Researcher: The surface this nanobody covers is mostly helical, with small alanines and glycines set among leucines and acidic side chains. It belongs to a DUF488 domain-containing protein from Microbacteriaceae.

The target sequence is: MTTIHVKRIRDAADASDGTRILVNRLWPRGISKERAALTMWLKEITPSNELRKAYHGGELDADAFAAAYRGELEADDEARAEARVELRRLLAEHETVTLLFDAANTEFNHATVLREWILEGGLDATR

The starting nanobody is: QVQLVESGGGLVQAGGSLRLSCAASGITVRNYILAWYRQDPGKQRALVARIGLKGLAYYDDSVKGRFTISRDNAKNTVHLQMNSLKPEDTAVYYCNAFDYKELKEYWGQGTQVTVSS

Modeller: Structures and outcomes here are computed rather than measured, with each change in binding reflecting how a structure prediction model rates the interface. Numbering runs sequentially along each chain, without an antibody scheme. Each mutation is made on the best design so far, the template.

Researcher: What does E105Q, in the binder's CDR3, do?

Modeller: Predicted affinity stays about the same, so the template is unchanged. Neither glutamate nor its neutral counterpart makes a lasting contact with the target. Binder L103 picks up target L51, to no evident benefit.

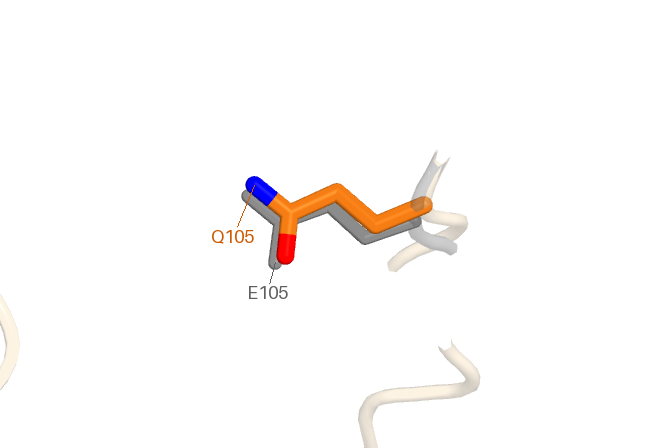
E105Q, with the old side chain gray and the new one orange; target residues, blue in the close-ups, are too distant to appear here. The close-ups each come from a single predicted structure, whose polar contacts are dashed; the discussion ignores those that don't recur across predictions.

Researcher: And K54N, in CDR2?

Modeller: It is predicted to bind more weakly. Lysine forms a salt bridge with target D76. Asparagine instead hydrogen-bonds to target E74 and T126 and touches A125, while binder F98 loses target A64. The neutral contacts apparently cannot replace the charge pair.

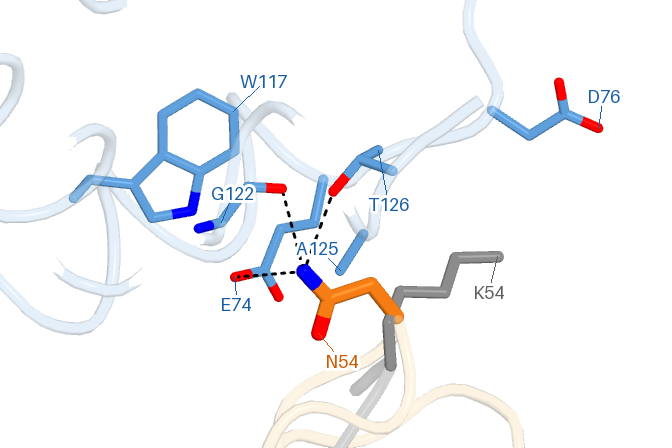
K54N with target E74, D76, A125 and T126.

Researcher: What about G52H, which adds a side chain in the same loop?

Modeller: Predicted affinity falls. Glycine only grazes target E74, whereas histidine rests against target A67 and R70. Binder F98 again loses target A64, so accommodating the ring may shift the binder at a cost to CDR3.

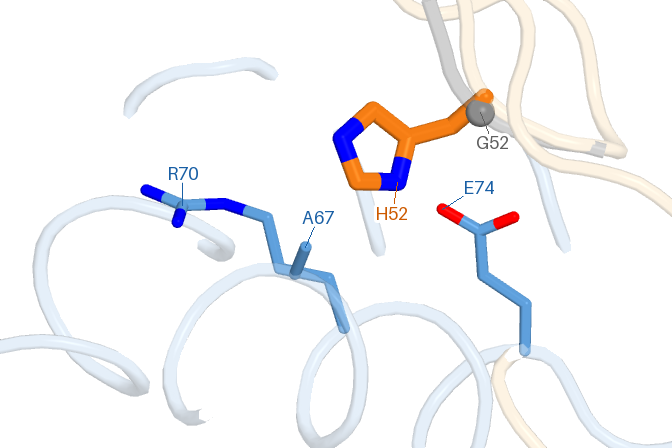
G52H with target A67, R70 and E74.

Researcher: How does K54H fare?

Modeller: This variant is predicted to bind more weakly, and its placement is too uncertain to describe contacts. Histidine is mostly uncharged at neutral pH, so, like asparagine, it probably makes a poor substitute for lysine opposite target D76.

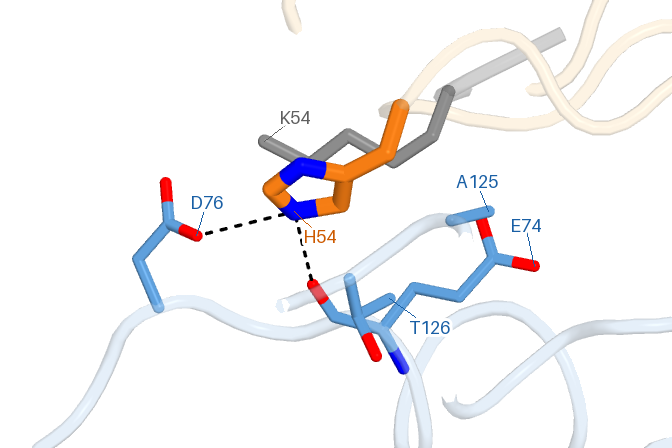
K54H beside target E74, D76, A125 and T126.

Researcher: What happens with L103D, in CDR3?

Modeller: Predicted affinity falls sharply. The template's leucine lies against target L60, but the aspartate variant has no reliable docking arrangement. A likely reason is the cost of pulling a carboxylate out of water to face a hydrophobic side chain.

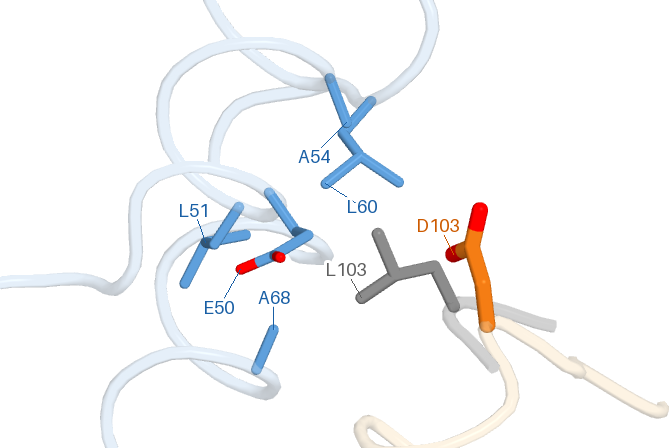
L103D overlaid on the template's pose, with target E50, L51, A54, L60 and A68.

Researcher: And R50H, in CDR2?

Modeller: There is little change in predicted affinity, and arginine stays. It hydrogen-bonds to the backbone of target D63 and touches A67, but sits near the similarly charged R70. Histidine touches A67 and R70 and hydrogen-bonds to the latter. Elsewhere, binder Y58 gains target E116 and binder L103 gains target L51, while binder F98 loses target A67. These trades may cancel.

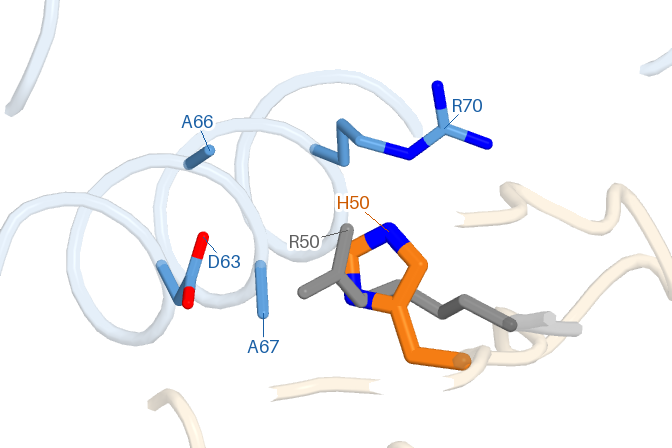
R50H with target D63, A66, A67 and R70.

Researcher: What does the round with G52I show?

Modeller: The design is predicted to bind far more weakly. Glycine just brushes target E74, and with isoleucine the binder cannot be placed with confidence. A bulky, nonpolar branch may fit badly beside that carboxylate.

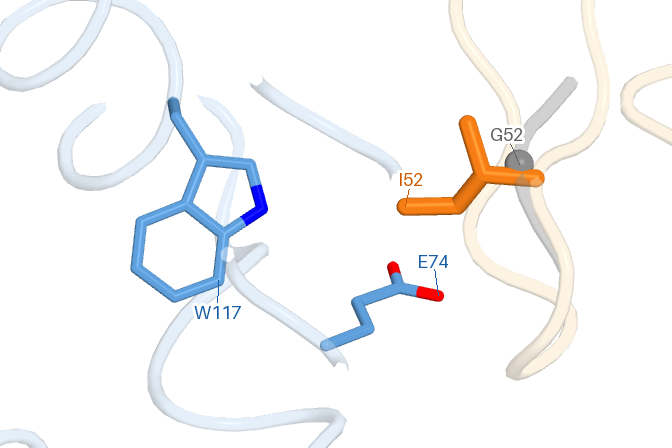
G52I with target E74 and W117.

Researcher: And G52T?

Modeller: Predicted affinity holds roughly level, so glycine remains. Threonine touches and hydrogen-bonds to target E74, but binder L53 loses its backbone hydrogen bond to that residue. One bond replaces another, and a small polar group seems easier to accommodate here than histidine or isoleucine.

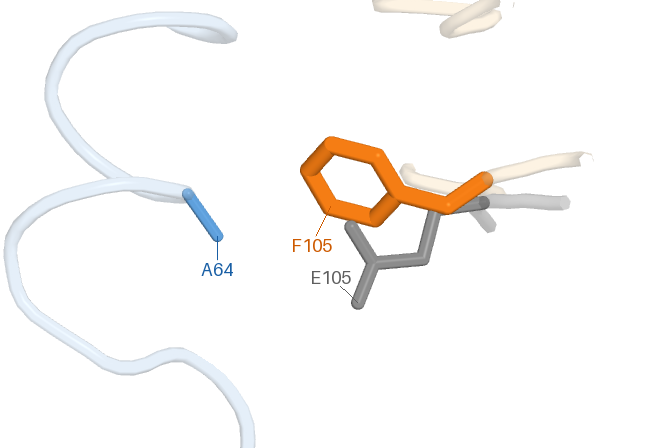
E105F with target A64.

Researcher: Before moving on, how do E105F and G52T each compare with the template?

Modeller: E105F, which precedes G52T in the order of rounds, lowers predicted affinity. Glutamate has no steady partner, whereas phenylalanine settles against target A64 and binder F98 loses that contact, suggesting that the rings compete. G52T follows with its neutral result, and neither mutation is kept.

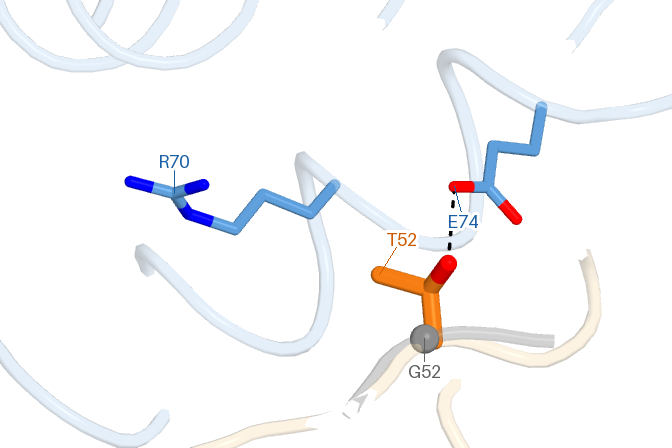
G52T with target R70 and E74.

Researcher: What comes of F98D, in CDR3?

Modeller: A large fall in predicted affinity. Phenylalanine covers target A64, A67 and A68, while the variant yields no trustworthy complex. Those alanines form a nonpolar helix face, which presumably offers nothing to compensate a buried charge.

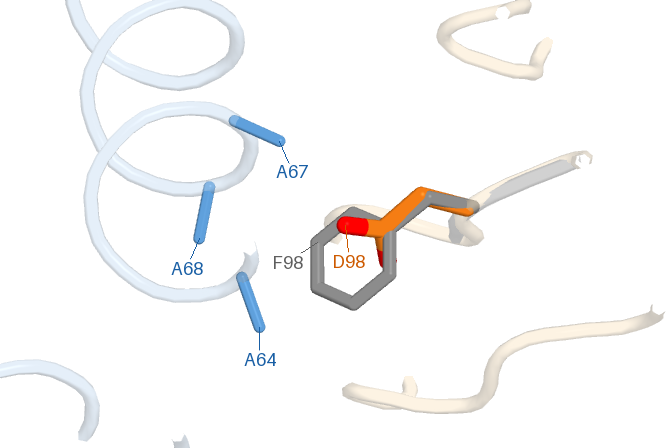
F98D overlaid on the template's pose, with target A64, A67 and A68.

Researcher: And Y100N, further along that loop?

Modeller: It is predicted to bind much more weakly. Tyrosine lies across target A68, G71 and E72, and with asparagine the binder's position is uncertain. Target G71 has no side chain, probably leaving a hollow that a broad ring fills better than a short amide.

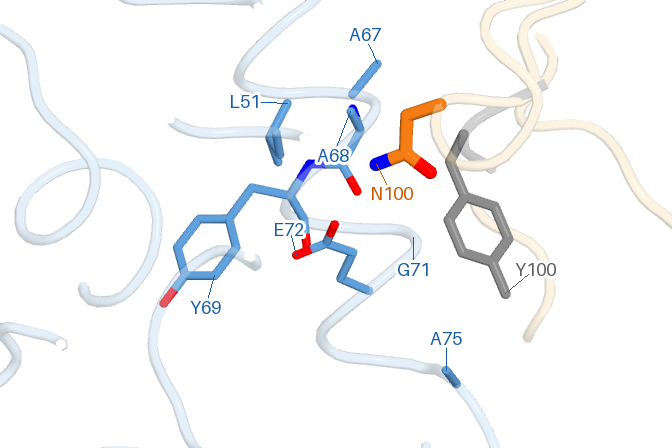
Y100N overlaid on the template's pose, with target A68, G71, E72 and A75.

Researcher: How about L56Y, in CDR2?

Modeller: Predicted affinity drops steeply. Leucine nestles against target E120 and G121, near the end of the chain. The variant gives no dependable contacts to inspect, though the longer, rigid ring may be too large for the site.

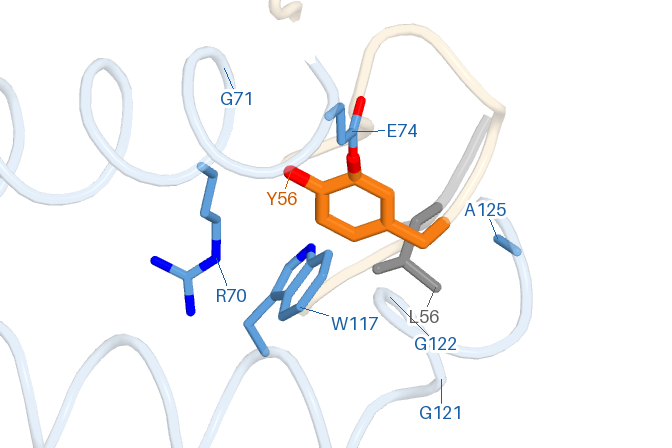
L56Y with target W117, G121, G122 and A125.

Researcher: What does I33V do, in CDR1?

Modeller: Predicted affinity rises greatly, and this becomes the template. Isoleucine only skims target A67 and G71, whereas valine, one carbon smaller, sits against A67. The other loops gain too: binder L56, Y58 and Y100 reach target G122, E116 and A75, respectively. Trimming this side chain may let the whole binding face settle closer.

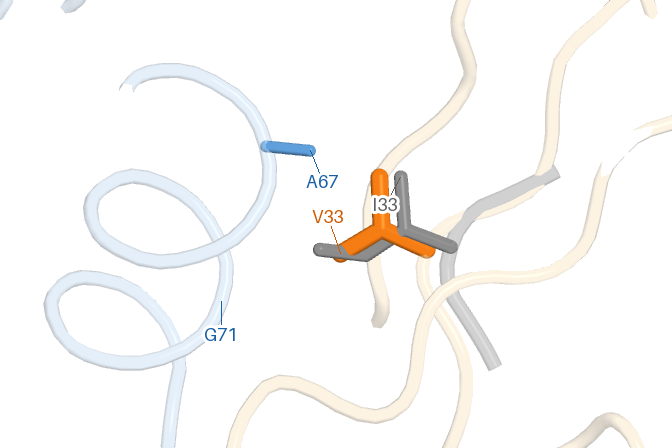
I33V with target A67 and G71.

Researcher: With V33 in place, what does F98A do?

Modeller: The variant is predicted to bind far more weakly, and it finds no convincing position on the target. Alanine is nonpolar, but its methyl group probably covers too little of target A64, A67 and A68, where the ring lies.

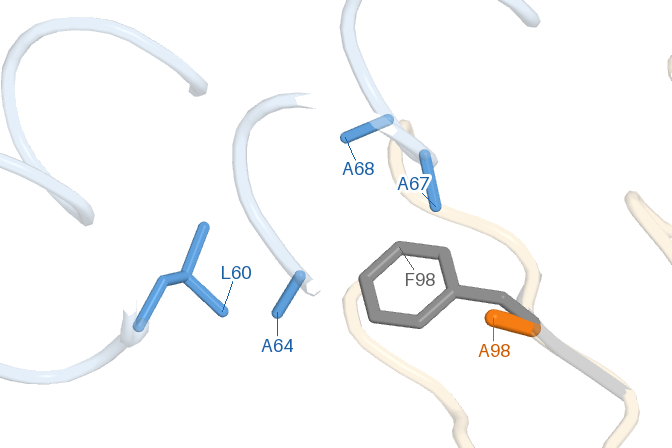
F98A overlaid on the template's pose, with target L60, A64, A67 and A68.

Researcher: And L53R, in CDR2?

Modeller: Predicted affinity falls a long way. Arginine keeps the backbone hydrogen bond to target E74 but loses the packing that leucine makes against it in this template. Binder K54 also loses its backbone bond to E74, and binder Y100 leaves target A75. Even beside acidic residues, fit seems to matter more here than added positive charge.

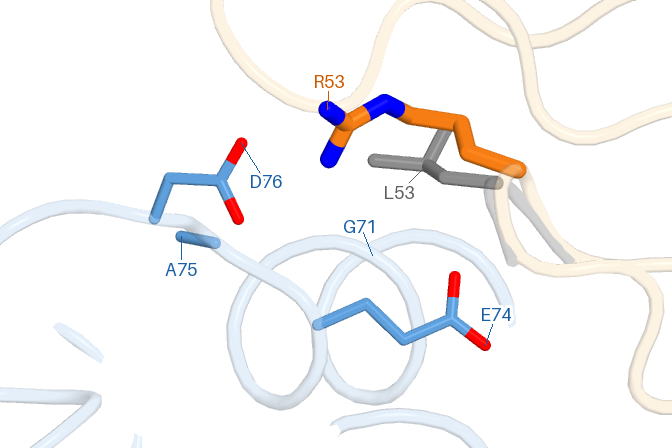
L53R with target G71, E74, A75 and D76.

Researcher: What about F98Y?

Modeller: It is predicted to bind about as tightly as the template and is not carried forward. Tyrosine covers target A64, A67 and A68 just as phenylalanine does, so the hydroxyl appears tolerated. Binder L53 gains target A75, while binder Y58 loses target E116.

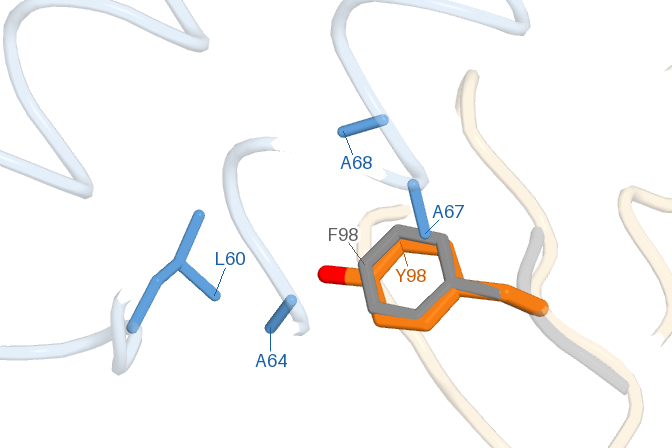
F98Y with target L60, A64, A67 and A68.

Researcher: How does L103V turn out?

Modeller: Predicted affinity falls sharply. Leucine touches target L51 in this template, and valine touches E50, L51 and L60, with binder F98 also reaching L60. Across the interface, however, binder L56 loses target W117 and G122, and binder Y58 loses target E116. The shorter side chain may draw CDR3 inward at CDR2's expense.

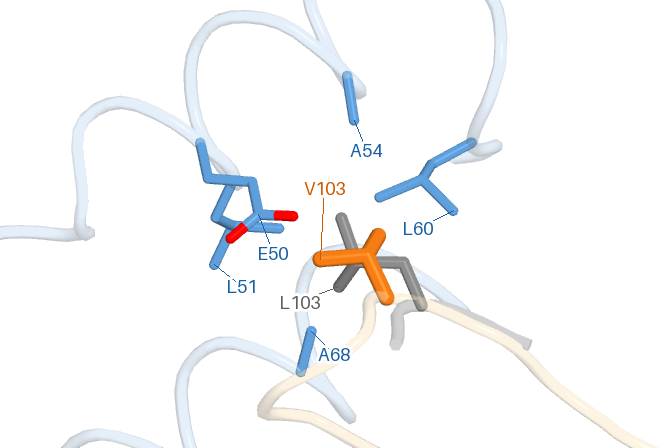
L103V with target E50, L51, A54, L60 and A68.

Researcher: And F98V?

Modeller: This design is predicted to bind more tightly and becomes the template. Valine keeps target A67 and A68 but gives up A64. Binder L56 trades target W117 and G122 for A125, and binder L103 gains target E50. Binder K54 loses its backbone bond to target E74, and binder E105 approaches the like-charged target D61. These mixed changes do not clearly explain the gain.

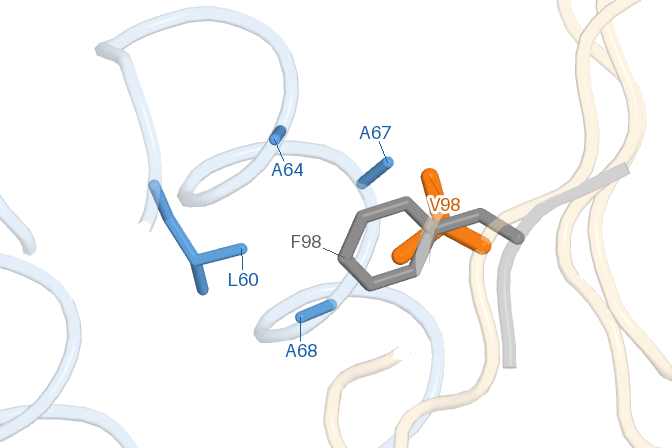
F98V beside target L60, A64, A67 and A68.

Researcher: Which design is best overall?

Modeller: I33V/F98V, which is predicted to bind far more tightly than the start and has a confidently modelled interface.

Its sequence is: QVQLVESGGGLVQAGGSLRLSCAASGITVRNYVLAWYRQDPGKQRALVARIGLKGLAYYDDSVKGRFTISRDNAKNTVHLQMNSLKPEDTAVYYCNAVDYKELKEYWGQGTQVTVSS

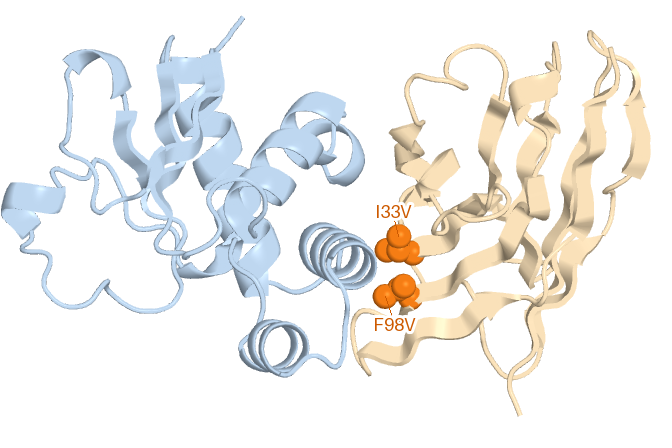
The final complex, with the target pale blue, the binder pale orange and the I33V/F98V side chains as orange spheres.

Researcher: What does this target want from a binder?

Modeller: The predictions favor well-sized nonpolar side chains along the target helix bearing A67, A68 and G71. On the binder, that means valine at 33, tyrosine at 100 and valine at 98, where aromatic rings also serve but alanine and aspartate do not. Around that center, they favor leucines at binder positions 53, 56 and 103, facing target E74, G121 and L51, respectively, and lysine at 54 for the salt bridge to target D76.

They disfavor aspartate on the nonpolar patches, arginine at binder position 53, bulky replacements at 52, 56 or 105, and shorter ones at 100 or 103. New contacts at a mutated position can accompany weaker predicted binding, so judge each mutation by what happens across all the loops.